# Side-chain edits to a minibinder against SecG

The target was the preprotein translocase subunit SecG from Pasteurellaceae.

Target sequence: MTETISVNHHTFQTLAIQSLRYCMGRRTFAVIDCVEFIREHWQDLTKHTKAIIIRDLDEALQSHEDDLRDNRGYCYLGDQCDYQKWKNLRKWINSQPSES

Starting binder sequence: NIQVRMYKTPLRQVFFIKYLLDIITGEYIEKVESGELERSEEIIDLIKEAYDLVDEIAKKIEEKGEKANEDEEIAELLRRLMRVLERLQKLMQ

Predicted starting complex, target first:
């Protein structure tokens, strides 16, 4: 049913990192799509790309939690529902086998 | 190469493809500047065609609103755009 597009391996790594960074600044639809994209393609990512994604997620989650602690009007990752989606993705990543 | 499943709605598809196109274009420019690739009028023309298709698709989505999700004309333009992007990547290998 769904068409696919072929993306060169190197280009795909850049796409994954930039998609994550873009979607963190957006709301619900983009968050859902990005989380599913990264989960579906986690095995297509190099060790280097995975490390960048983990670092970016950890930094974003910490920023959001600091915003909550400081009682700010806006939090880095948006509302609690979107924050929880990113937190769940980070937990899912921990459950994945390490690269050899 | 990685096979990427396209999103279900034309708006999400064209947004994703625009992002991919920007990355591919940047890679081409960098490779030409470094000397890894030569300047190619065929590649430049394909890049122009791809951006024109993105613009045309975006305008039609805006015009048609919710009807865009079922519009065969938009679907055909998206398929053509995907073929252009695949050809670009092959030429840049």
């Amino acid at each position: 049913m769904t068409e696919t597009i072929s993306v060169n391996h190197h280009t795909f790594q850049t796409l994954a990192i930039q998609s994550l960074r873009y979607c963190m600044g957006r709301r619900t639809f983009a968050v859902i799509d990005c989380v599913e994209f990264i989960r579906e393609h986690w095995q297509d990512l190099t060790k280097h790309t995975k490390a960048i994604i983990i670092r970016d997620l950890d930094e974003a989650l910490q920023s959001h939690e600091d915003d909550l602690r400081d009682n700010r009007g806006y939090c880095y990752l948006g509302d609690q529902c979107d924050y929880q989606k990113w937190k769940n993705l980070r937990k899912w990543i921990n459950s994945q086998p390490s690269e050899s | 190469n990685i096979q990427v499943r396209m999103y279900k709605t034309p708006l999400r598809q064209v947004f994703f493809i625009k992002y991919l196109l920007d990355i591919i274009t940047g890679e081409y420019i960098e490779k030409v500047e470094s000397g890894e690739l030569e300047r190619s009028e065929e590649i430049i023309d394909l890049i122009k065609e791809a951006y024109d298709l993105v613009d045309e698709i975006a305008k039609k989505i805006e015009e048609k609103g919710e009807k865009a999700n079922e519009d065969e004309e938009i679907a055909e333009l998206l398929r053509r755009l995907m073929r252009v992007l695949e050809r670009l990547q092959k030429l840049m290998q």

All structures and outcomes described here were predicted by a model, and none was measured in an experiment.

## Step 1: I24N

The edit I24N, in helix 1 of the binder, brought a large predicted loss against the starting design, which remained the template (the best design so far). I24 had only grazed target T11, yet with asparagine the binder could not be placed reliably on the target. So slight a contact does not explain the loss; perhaps the isoleucine supported the binder's own fold.

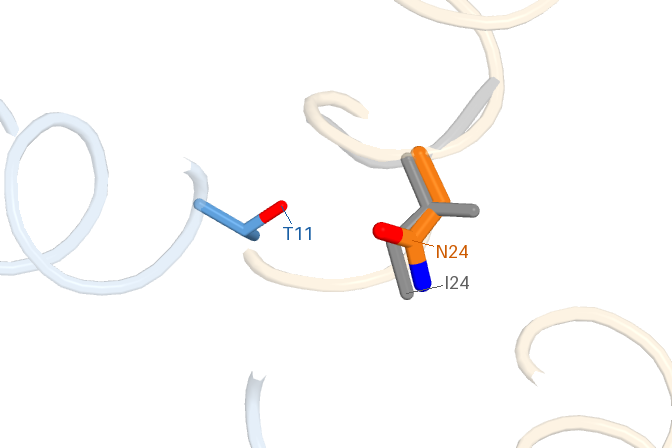
Binder edit I24N beside target T11, with the old side chain in gray, the new one in orange and the target in blue. In every panel, a dashed line is a polar contact in that particular model; the description keeps to bonds found in a majority of the models.

## Step 2: M82F

M82F, in helix 4, was predicted to be harmless but no better, and was not kept. Methionine had rested against target E3 and I5, whereas phenylalanine met target T2. Binder V4 gained contact with target F37, but binder R79 lost its salt bridge to target E3, and binder E86 its hydrogen bond to the backbone of target S6. These shifts may have offset one another.

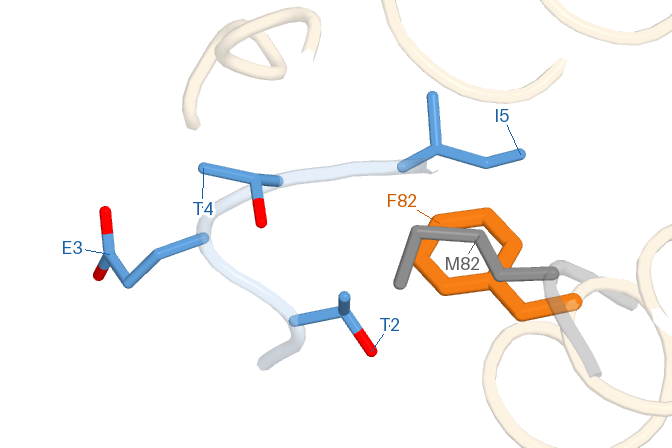
Binder edit M82F with target T2, E3, T4 and I5.

## Step 3: I23W

With I23W, in helix 1, the modelled interface deteriorated sharply, and the template stood. Isoleucine had nestled against T14, L15 and Q18 on a target helix, while the tryptophan variant had no dependable bound arrangement. The large indole ring was probably too bulky for the space between the helices.

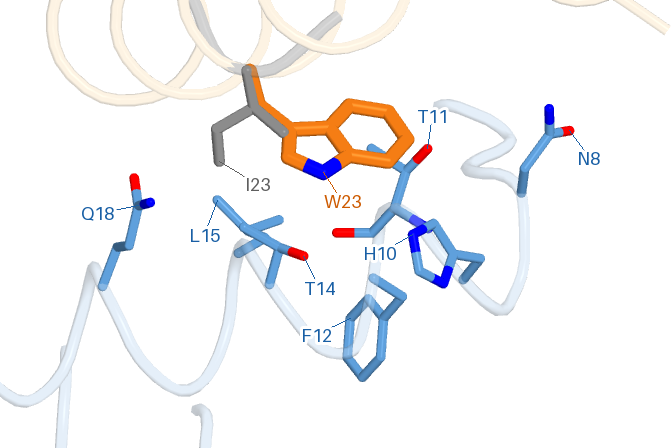
Binder edit I23W laid onto the template's pose, with nearby target residues including T14, L15 and Q18.

## Step 4: R5K

R5K, in the binder's strand, came out level in the prediction and was not adopted. Lysine preserved the positive charge and the contact with target T2, but not the salt bridge to target E40. Farther away, binder Y19 exchanged target Q18 for T28 and F29. The tie suggested that this salt bridge contributed little.

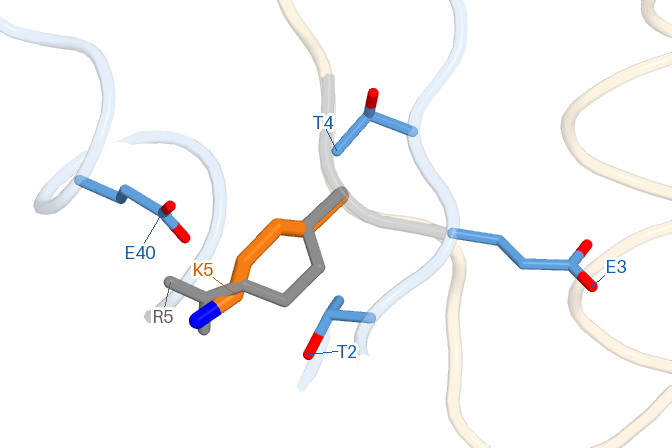
Binder edit R5K with target T2, E3, T4 and E40.

## Step 5: R5M

R5M produced neither a predicted gain nor a loss, so arginine stayed. Methionine lay against target T2 and T4 and, being uncharged, could form no salt bridge with target E40. A positive charge therefore seemed dispensable at this strand position.

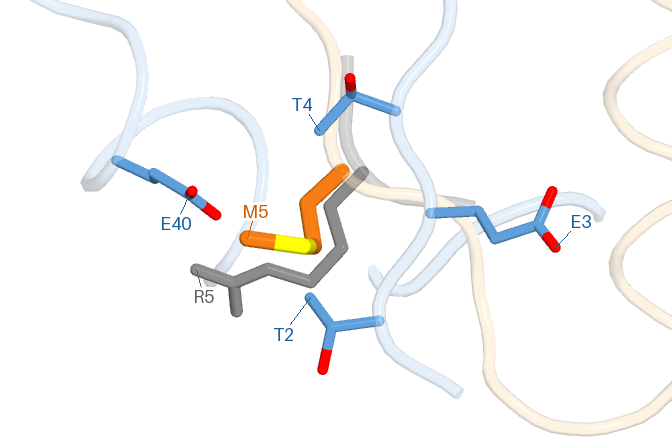
Binder edit R5M with target T2, E3, T4 and E40.

## Step 6: Q89M

Q89M, in helix 4, came out far behind in the prediction and was dropped. Glutamine had touched target V7 and N8 and hydrogen-bonded to the target backbone at S6 and N8. With methionine, the binder's placement became uncertain. Methionine is similar in length but has no amide, so the missing hydrogen bonds were a plausible cause.

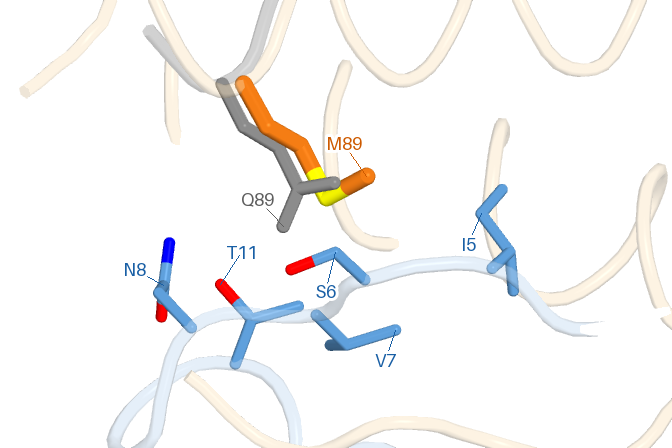
Binder edit Q89M with target I5, S6, V7, N8 and T11.

## Step 7: E86F

E86F, a turn earlier in helix 4, was predicted to be harmful, leaving the template unchanged. Glutamate had lain along target I5 and S6 and made a hydrogen bond to the latter's backbone. Phenylalanine merely brushed S6. This stretch of target backbone appeared to prefer a polar partner to an aromatic ring.

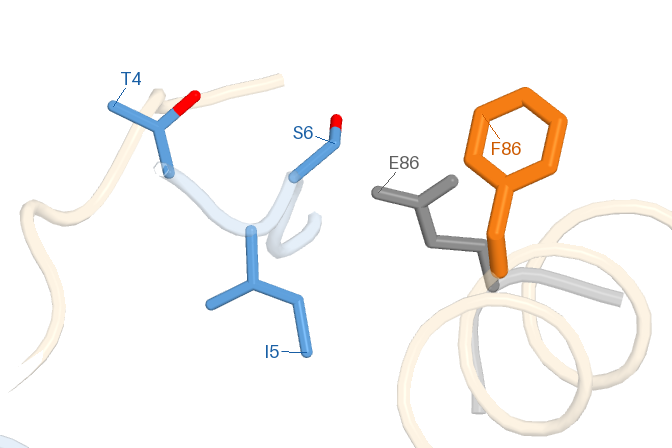
Binder edit E86F with target T4, I5 and S6.

## Step 8: M6Y

M6Y, in the loop after the binder's strand, gave a predicted loss and was set aside. Tyrosine retained the backbone hydrogen bond to target E3 and the contacts with E3 and T4, but lost target I5. Binder R79 also lost its salt bridge to target E3, although binder R5 gained contact with target T4. Flexible methionine may have fitted around target I5 more easily than a rigid ring could.

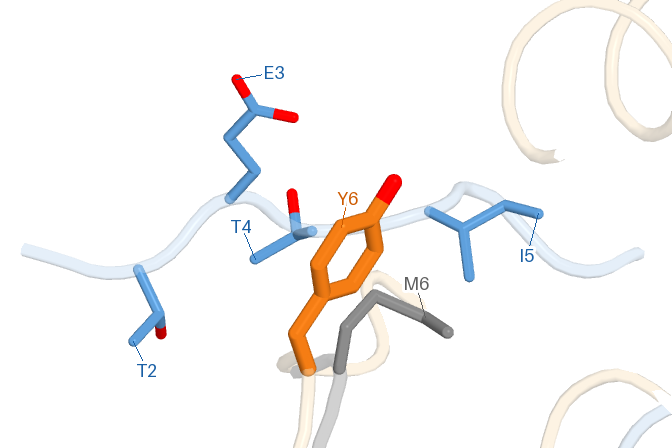
Binder edit M6Y with target T2, E3, T4 and I5.

## Step 9: V4S

The strand edit V4S was predicted to be very harmful, and valine stayed. V4 had paired its backbone with target I5 while its side chain met target V7 and F12. The serine variant yielded no trustworthy complex. Serine can make the same backbone bonds, so the likely costs were its smaller nonpolar surface and weaker preference for strands.

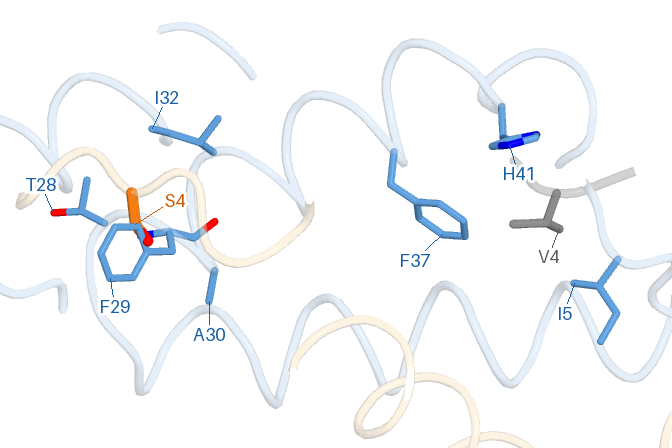
Binder edit V4S laid onto the template's pose, with target residues including I5, F29, I32 and F37.

## Step 10: Y7K

The loop edit Y7K came out ahead in the prediction and entered the template. Tyrosine had leaned on target D33, while lysine made only glancing contact with target D33 and F37. Elsewhere, binder Y19 reached target S19, and binder Q3 lost a hydrogen bond to target T4. A positive charge near the aspartate may have helped, but lysine showed no salt bridge, and the contacts alone did not explain the gain.

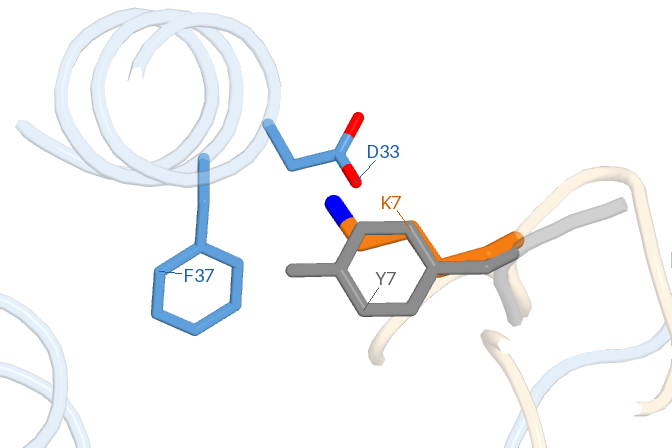
Binder edit Y7K with target D33 and F37.

## Step 11: Q89M

Repeated on the template carrying K7, Q89M gave a predicted loss, milder than in step 6, and was again dropped. This time methionine could be seen against target I5 and V7, without glutamine's hydrogen bonds to the target backbone. Binder N1 also lost its hydrogen bond to target N8, while binder Q3 recovered one to target T4. Nonpolar contact apparently could not replace the amide in either background.

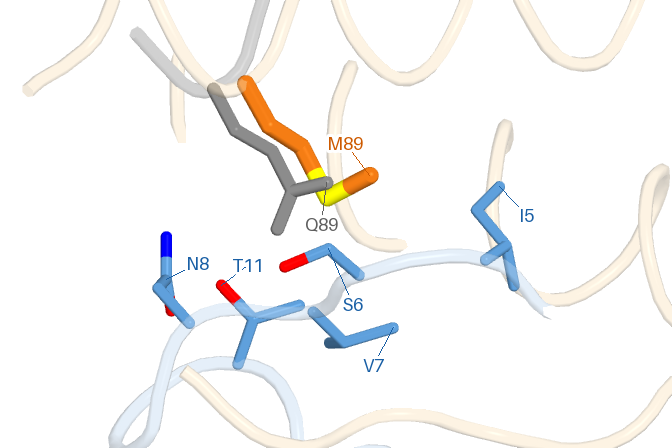
Binder edit Q89M among target I5, S6, V7, N8 and T11.

## Step 12: F16E

F16E, in helix 1, made the modelled interface deteriorate severely and was not carried forward. Phenylalanine had sat against target L15 and F37, whereas glutamate found no consistent partner on the target. Binder N1, Y19 and E86 lost interactions too. The likely reason was that a carboxylate is costly to bury and covers a hydrophobic patch poorly.

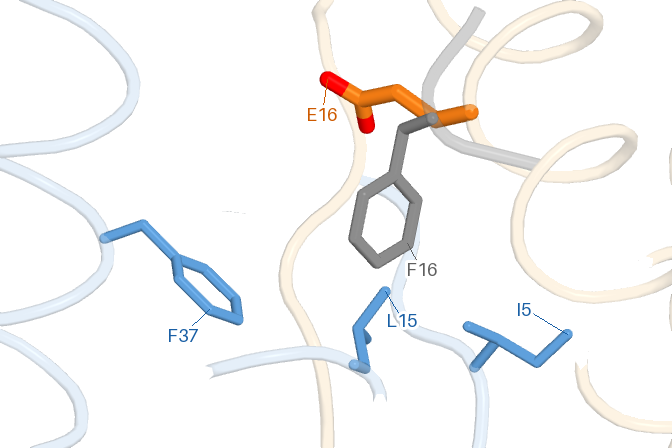
Binder edit F16E with target I5, L15 and F37.

## Step 13: I23V

I23V was predicted to be helpful and joined Y7K in the template. Valine, one carbon smaller, kept isoleucine's contacts with target T14 and L15. Binder L20 now reached target L15, and binder L78 met target M1, although binder V4, R5 and Y19 each gave up an interaction. Read alongside I23W, this suggested a tight space where a compact side chain let the helices settle together.

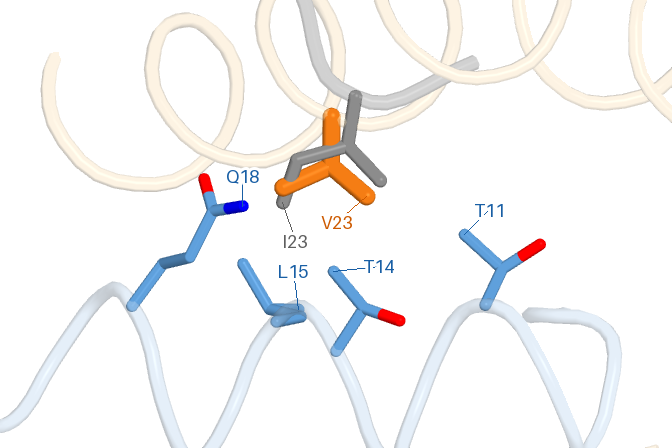
Binder edit I23V with target T11, T14, L15 and Q18.

## Step 14: R5D

R5D came out behind the new template in the prediction and was discarded. By now arginine only skimmed target T2, E3, T4 and E40. Aspartate kept faint contact with the first three, and binder L78 lost target M1. These small changes explained little, but repulsion from the acidic target residues E3 and E40 was a reasonable inference.

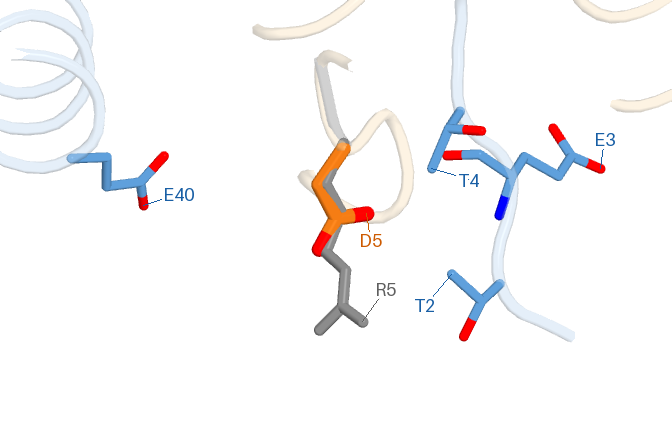
Binder edit R5D with target T2, E3, T4 and E40.

## Step 15: R5P

R5P left the modelled interface about as good as before, and the template held. Proline lightly touched target E3, T4, E40 and H41, a loose association much like arginine's. Proline often disrupts strands, but here the backbone pairing ran through binder residues 2, 4 and 6, which may explain the tolerance. Binder L78 again lost target M1, so that contact was unlikely to account for the result with R5D.

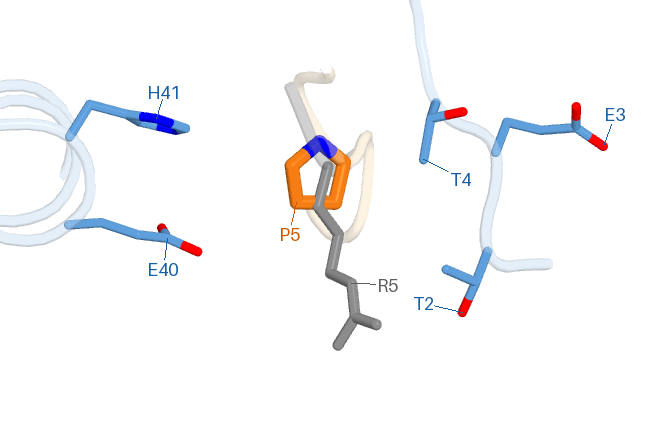
Binder edit R5P with target T2, E3, T4, E40 and H41.

## Step 16: R5H

R5H was predicted to be harmless, with no advantage to earn it a place in the template. Histidine replaced arginine's faint contacts with a hydrogen bond to target T4. Binder Q3 also gained contact with T4, while binder L78 lost target M1. An added hydrogen bond need not bring a net benefit, since both partners usually give up bonds to water to form it.

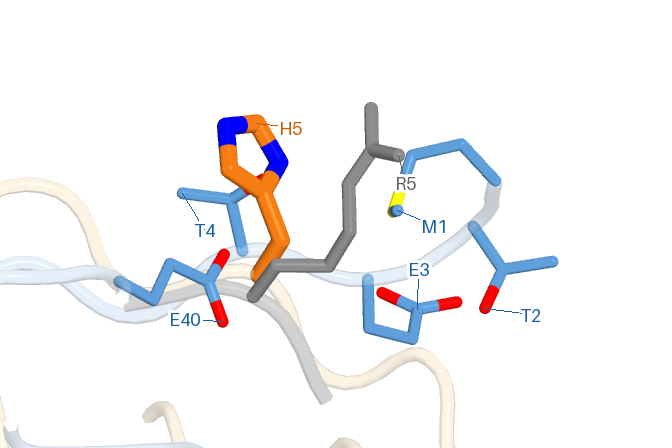
Binder edit R5H with target M1, T2, E3, T4 and E40.

## Step 17: Y19I

Y19I, in helix 1, brought a large predicted gain and was kept. In the template, tyrosine had rested only on target Y22, whereas isoleucine fitted among target L15, Q18, S19 and Y22. Binder Q3, V4 and R5 gained interactions with target T4, F37 and T2, respectively, while binder R12, V23 and L78 lost some contact. The shorter, branched side chain probably sat more snugly against the target helix than the long phenol had.

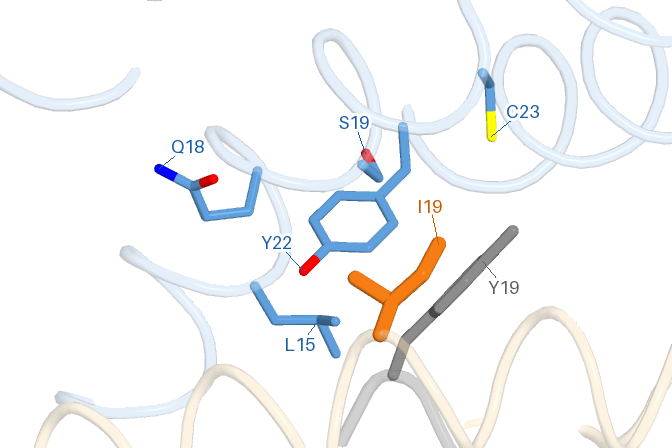
Binder edit Y19I with target L15, Q18, S19, Y22 and C23.

## The final design and what the target wants

The best design carried Y7K/Y19I/I23V. It came out far ahead of the start in the prediction, and its interface was modelled with confidence.

Final binder sequence: NIQVRMKKTPLRQVFFIKILLDVITGEYIEKVESGELERSEEIIDLIKEAYDLVDEIAKKIEEKGEKANEDEEIAELLRRLMRVLERLQKLMQ

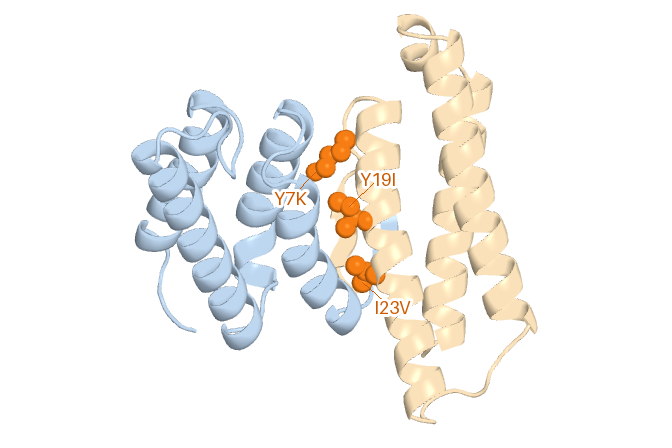
The whole final complex, with the target in pale blue, the binder in pale orange and the side chains that differ from the start as orange spheres.

The predictions favored a binder that paired with the target's N-terminal strand, joining the backbones of binder I2, V4 and M6 to target V7, I5 and E3. Nonpolar valine suited position 4 far better than serine, and flexible methionine suited position 6 better than tyrosine. Position 5 accepted arginine, lysine, methionine, proline or histidine, while position 7, near target D33, did better with lysine than with tyrosine.

On binder helix 1, they favored hydrophobic side chains of the proper size: aromatic F16 against target L15 and F37, branched I19 amid target L15, Q18, S19 and Y22, and small V23 beside target T14 and Q18. Binder I24 appeared to matter despite little direct contact. On helix 4, they favored polar E86 and Q89, which hydrogen-bonded to the target backbone. Salt bridges from binder R12 to target D33 and from binder R79 to target E3 were also present, though neither binder residue was edited.

The choices to avoid, according to the predictions, were polar or charged replacements at binder positions 4, 16 and 24, bulky rings at 6, 19 and 23, a negative charge at 5, and nonpolar replacements at 86 and 89.